Biochemist: The target is a type II toxin-antitoxin system RelE/ParE family toxin from Streptomyces, with this sequence: MYELRYDPIIETVWDSLPDQARDRFDRAILAACEDPFGTTEPYGIDDGITRTLVLPETAAVLLVSHAPRKILRILQITHLG

The starting antibody Fv is: VH: QVQLVQSGAEVKKPGASVKVSCKASGYLLDFLYSHWVRQAPGQGLEWMGRIRLMSRLIKYAPRLQDRVTMTRDTSTSTVYMELSSLRSEDTAVYYCAREEYEDGKPYLVWGQGTTVTVSS VL: DVVMTQSPLSLPVTLGQPASISCKSSQSVVNSDGNNYLNWFQQRPGQSPRRLIYKASNRESGVPDRFSGSGSGTDFTLKISRVEAEDVGVYYCMQDLNGIGTFGQGTRLEIK

Structural biologist: All the structures and binding changes here are computed by a model, not measured.

Biochemist: The first trial is H:p.Met54Pro, numbering sequentially along each chain, with H: and L: for the antibody chains and no prefix for the target. True or false: it is predicted to weaken binding.

Structural biologist: True, predicted binding is weaker. H:Met54, in CDR-H2, rests against the target's Tyr6, Glu11 and Trp14. With proline, the antibody cannot be placed reliably, perhaps because the short ring lacks methionine's reach. The starting design remains our template, the best so far.

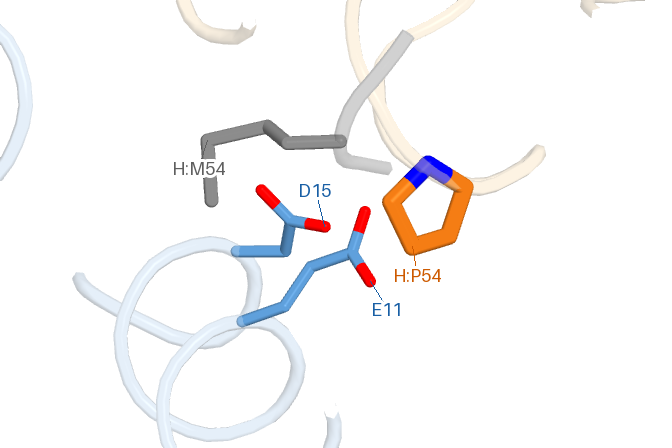
H:p.Met54Pro near target Glu11 and Asp15, with the old binder laid onto the new pose, the old side chain gray, the new one orange and target residues blue. Each close-up shows one of several predicted models, with close polar atoms joined by dashes; the description keeps to bonds found in a majority of the models.

Biochemist: Would H:p.Tyr27Asp/H:p.Ser55Thr bind any differently from the template?

Structural biologist: Yes, far more weakly, by prediction. H:Tyr27 in CDR-H1 lies against Glu3 and hydrogen-bonds to the Leu4 backbone, while H:Ser55 in CDR-H2 hydrogen-bonds to Asp15. The variant has no dependable pose. An aspartate near Glu3 could be repelled, but either mutation may be responsible.

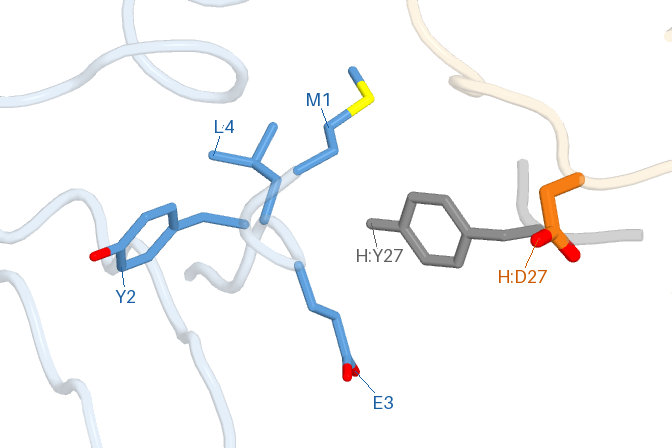
H:p.Tyr27Asp with target Met1, Tyr2, Glu3 and Leu4.

Biochemist: Describe the predicted effect of H:p.Leu57Thr/L:p.Ser32Tyr.

Structural biologist: Decline. It is a large one. H:Leu57 in CDR-H2 sits against Asp15 and Arg22, and L:Ser32 in CDR-L1 hydrogen-bonds to Gln20. Threonine offers less nonpolar surface, and tyrosine may not fit where serine does, though the new arrangement is too uncertain to tell.

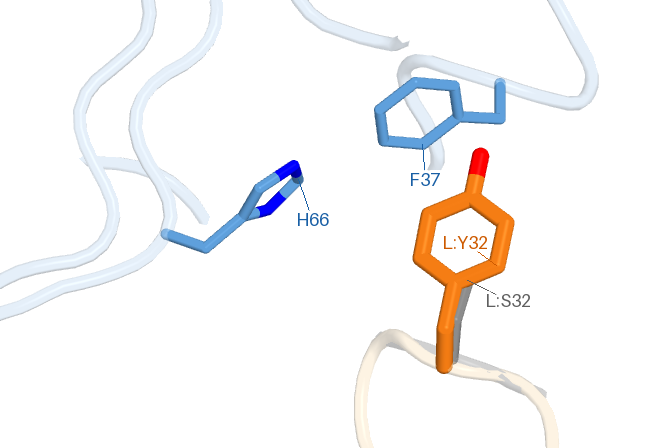
L:p.Ser32Tyr with target Phe37 and His66, the old binder overlaid on the new pose.

Biochemist: Would H:p.Arg52Asp be a gain or a loss for binding?

Structural biologist: A large predicted loss. Although close to the like-charged Arg22, H:Arg52 in CDR-H2 forms salt bridges with Asp15 and Asp26. No clear binding mode emerges with aspartate. Reversing the charge probably turns attraction to those acids into repulsion.

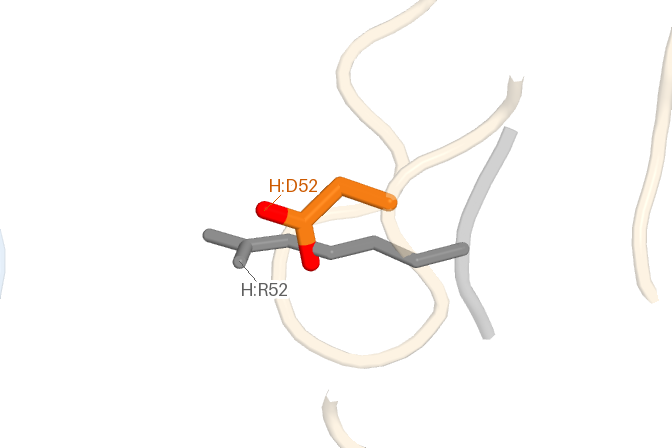
H:p.Arg52Asp, the old binder overlaid on the new pose, with no target residue near enough to draw.

Biochemist: Does H:p.Met54Arg/H:p.Leu57Arg retain less affinity than the template?

Structural biologist: Yes, it is expected to retain far less. Both nonpolar side chains, which together cover Tyr6, Glu11, Trp14, Asp15 and Arg22, become charged, and the model cannot settle on a complex. Nearby acids might seem to welcome arginine, but burying its charge or bringing it close to Arg22 could cost more.

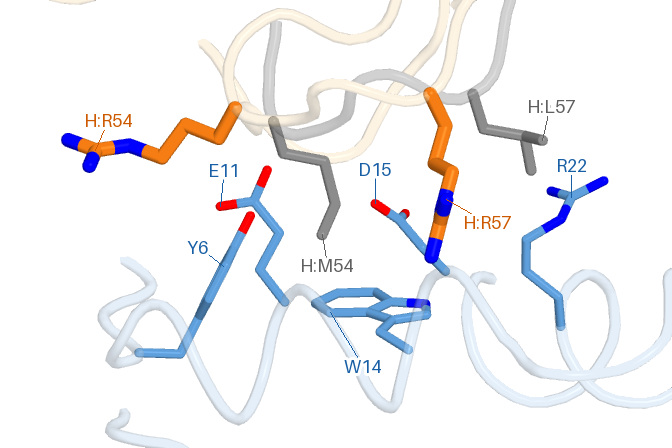
H:p.Met54Arg/H:p.Leu57Arg with target Tyr6, Glu11, Trp14, Asp15 and Arg22.

Biochemist: True or false: H:p.Met54Ser makes a weaker binder.

Structural biologist: True, it is modelled as weaker, again without a trustworthy pose. Serine and proline differ greatly in backbone freedom, yet both do worse. That suggests the shared problem is losing methionine's long, nonpolar contact with Tyr6 and Trp14.

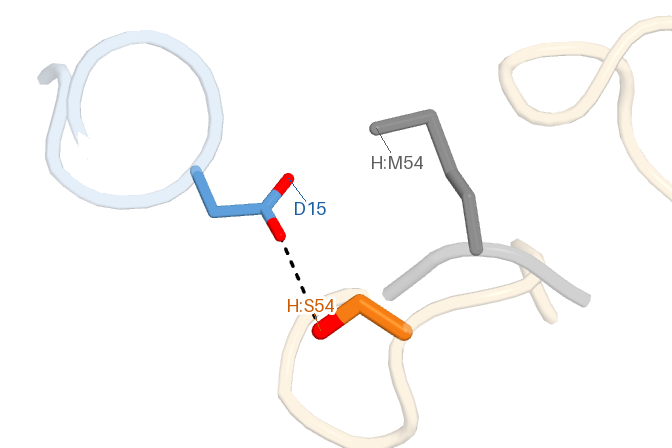
H:p.Met54Ser with target Asp15, the old binder overlaid on the new pose.

Biochemist: Would H:p.Arg50Tyr/H:p.Ser55His change how the antibody binds?

Structural biologist: Yes, it is predicted to bind far more weakly. Replacing H:Arg50 in CDR-H2 removes a positive charge near Arg22, which sounds helpful, but the pair also replaces the serine that bonds to Asp15. The new rings may crowd the loop, although their contacts cannot be assigned with confidence.

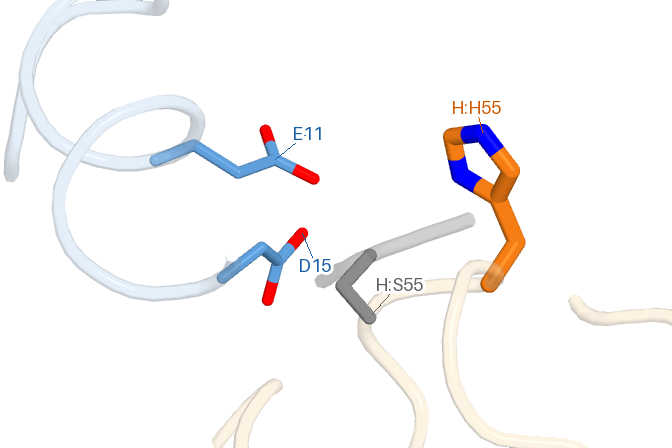
H:p.Ser55His with target Glu11 and Asp15.

Biochemist: What is the computed consequence of H:p.Phe31Tyr?

Structural biologist: Decline. The drop is steep for one added hydroxyl. H:Phe31 in CDR-H1 nestles among Leu4, Trp14, Asp26, Ile29 and Leu30, whereas the tyrosine variant finds no convincing placement. I infer that this mostly hydrophobic pocket lacks either room or a suitable partner for the hydroxyl.

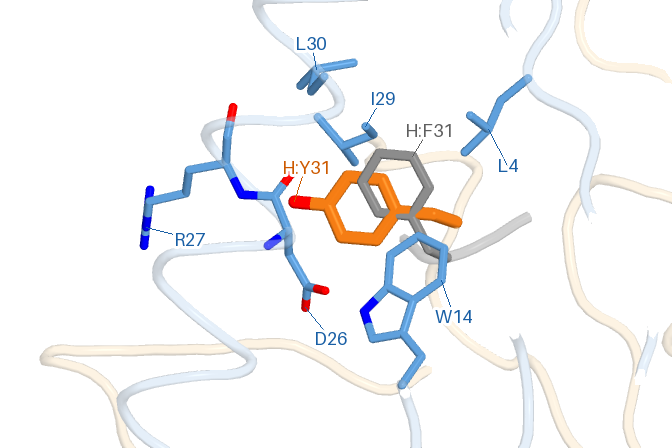
H:p.Phe31Tyr with target Leu4, Trp14, Asp26, Arg27, Ile29 and Leu30.

Biochemist: Is H:p.Leu29Tyr/H:p.Asp103Asn a gain or a loss?

Structural biologist: A predicted gain. H:Leu29 in CDR-H1 touches only Met1. Tyrosine also reaches Leu4, Leu30 and Cys33, and hydrogen-bonds to the Tyr2 backbone. In CDR-H3, H:Asp103 only grazes Glu34, while asparagine bonds to it through its own backbone. H:Tyr27 loses its bond to Leu4. Broader packing and removing a negative charge near Glu34 could both help, and the pair becomes the new template.

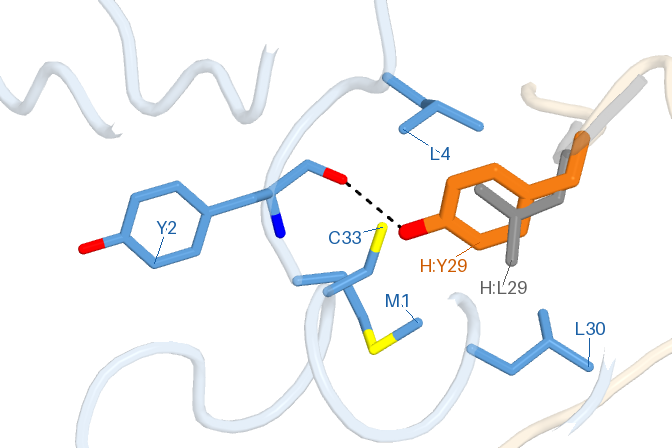
H:p.Leu29Tyr with target Met1, Tyr2, Leu4, Leu30 and Cys33.

Biochemist: Does H:p.Tyr29Pro/H:p.Leu57Gly hold less affinity than that template?

Structural biologist: Yes, far less in the prediction. It removes both the tyrosine spanning Met1, Leu4, Leu30 and Cys33 and the leucine against Asp15 and Arg22, leaving the docking uncertain. Lost packing is a plausible cause, and proline and glycine may also disturb their loops.

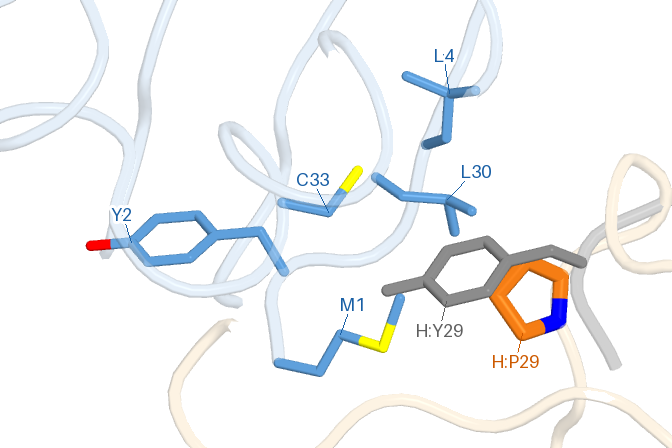
H:p.Tyr29Pro with target Met1, Tyr2, Leu4, Leu30 and Cys33.

Biochemist: True or false: H:p.Arg56Lys weakens binding.

Structural biologist: False, predicted binding strengthens. Neither residue at this CDR-H2 position makes lasting contact with the target, and the backbone bond from H:Asn103 to Glu34 disappears, so the contacts do not explain the result. The lysine joins the template.

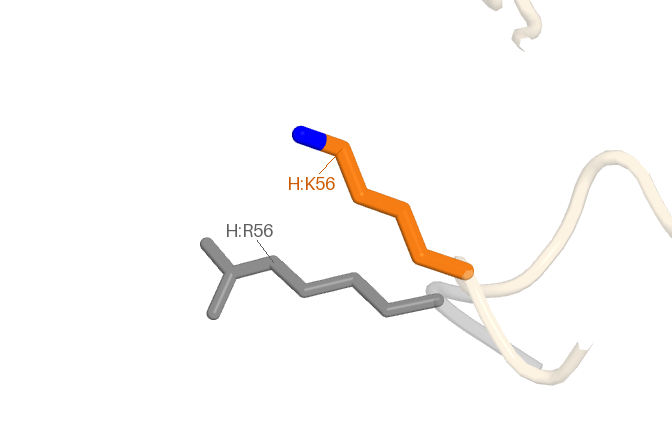
H:p.Arg56Lys, with no target residue near enough to draw.

Biochemist: Would H:p.Phe31Val/H:p.Met54Ser bind any differently?

Structural biologist: Yes, far more weakly, the model says. Valine keeps Trp14 and Leu30 but loses Leu4, Asp26 and Ile29. Serine merely brushes Tyr6, giving up Glu11 and Trp14. The pose shifts, and H:Asp30 loses its hydrogen bond to Tyr6. Both replacements seem too small for the surface around Trp14.

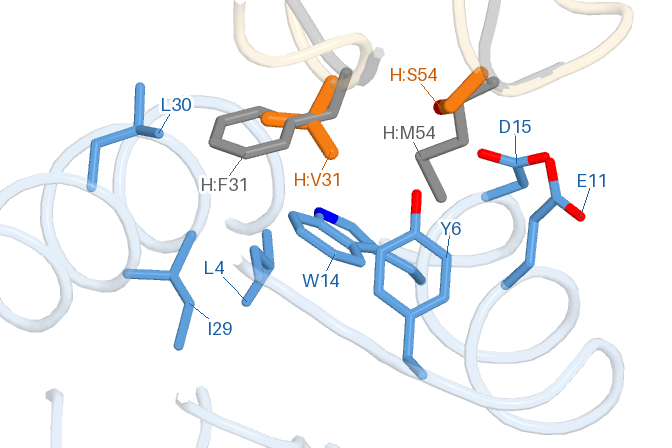
H:p.Phe31Val/H:p.Met54Ser with target Leu4, Tyr6, Glu11, Trp14, Asp15, Ile29 and Leu30.

Biochemist: Give me a verdict on the predicted effect of H:p.Ser34Met/H:p.Ser55Gly.

Structural biologist: Improvement. The bond from H:Ser55 to Asp15 gives way to one from the glycine backbone to Glu11, and the H:Lys56 backbone picks up Asp15. The H:Asp30 bond to Tyr6 is lost. Glycine may let the loop turn its backbone toward these acids. Position H:34 in CDR-H1 has no stable target contact before or after, but methionine could contribute indirectly. Both mutations enter the template.

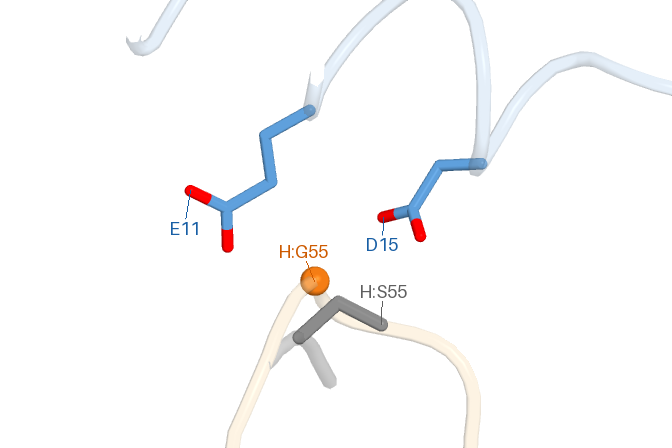
H:p.Ser55Gly with target Glu11 and Asp15.

Biochemist: Would H:p.Gly55Asn/H:p.Gly104Ile be a gain or a loss?

Structural biologist: A large computed loss. Asparagine makes no steady contact, and the backbone bonds to Glu11 and Asp15 both vanish. In CDR-H3, isoleucine keeps glycine's backbone bond to Glu34 and adds contact with Ala31. H:Asp30 also regains Tyr6, and H:Arg52 leans on Arg22. The lost bonds may outweigh these additions, though neither mutation is tested alone. The template stays.

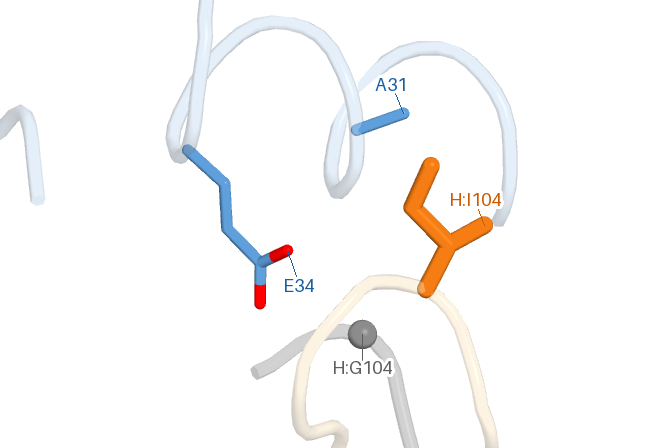
H:p.Gly104Ile with target Ala31 and Glu34.

Biochemist: Does H:p.Tyr101Ala retain less affinity than the template?

Structural biologist: No, its predicted affinity is about the same. At this CDR-H3 position, alanine still touches Leu30 as tyrosine does, and H:Tyr29 gains packing against Tyr2. The ring at H:101 appears dispensable, but the template is unchanged.

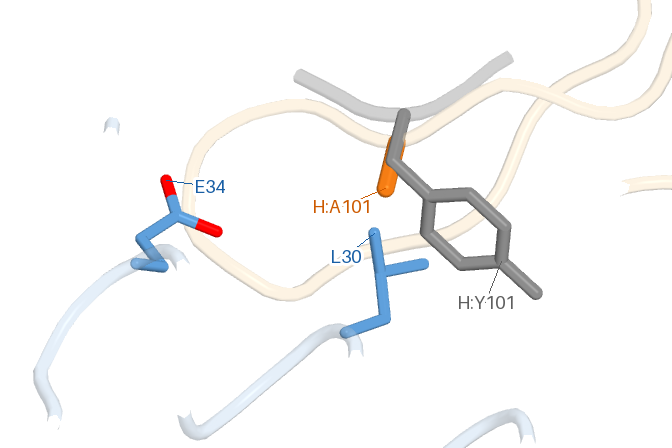
H:p.Tyr101Ala with target Leu30 and Glu34.

Biochemist: Which design ranks highest overall?

Structural biologist: The one carrying H:p.Leu29Tyr/H:p.Ser34Met/H:p.Ser55Gly/H:p.Arg56Lys/H:p.Asp103Asn. It is predicted to bind far better than the start, with a confidently modelled interface. Its sequence is: VH: QVQLVQSGAEVKKPGASVKVSCKASGYLYDFLYMHWVRQAPGQGLEWMGRIRLMGKLIKYAPRLQDRVTMTRDTSTSTVYMELSSLRSEDTAVYYCAREEYENGKPYLVWGQGTTVTVSS VL: DVVMTQSPLSLPVTLGQPASISCKSSQSVVNSDGNNYLNWFQQRPGQSPRRLIYKASNRESGVPDRFSGSGSGTDFTLKISRVEAEDVGVYYCMQDLNGIGTFGQGTRLEIK

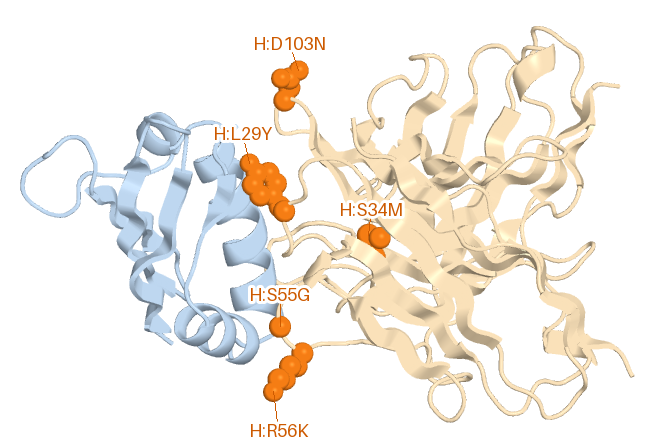
The whole final complex, with the target pale blue, the binder pale orange and side chains that differ from the start as orange spheres.

Biochemist: So what does this target want from a binder?

Structural biologist: The predictions favor a nonpolar core around Trp14, with phenylalanine at H:31 and methionine at H:54, plus arginine at H:52 to pair with Asp26. Single mutations support each of those. Paired mutations point, less directly, to tyrosine at H:29 reaching the target's N-terminus, leucine at H:57 against Arg22, and glycine at H:55, where the loop's backbone meets Glu11 and Asp15. Lysine is preferred to arginine at H:56, for unclear reasons.

Around that core, H:Tyr27 covers Glu3, H:Lys59 pairs with Asp19, L:Ser32 bonds to Gln20, and the H:Gly104 backbone bonds to Glu34. Position H:101 tolerates a small side chain.

The predictions argue against adding a hydroxyl at H:31, shortening H:54 or placing an acid at H:52. Larger residues at H:55 and replacements for H:Leu57 also look best avoided, though they appear only alongside other mutations.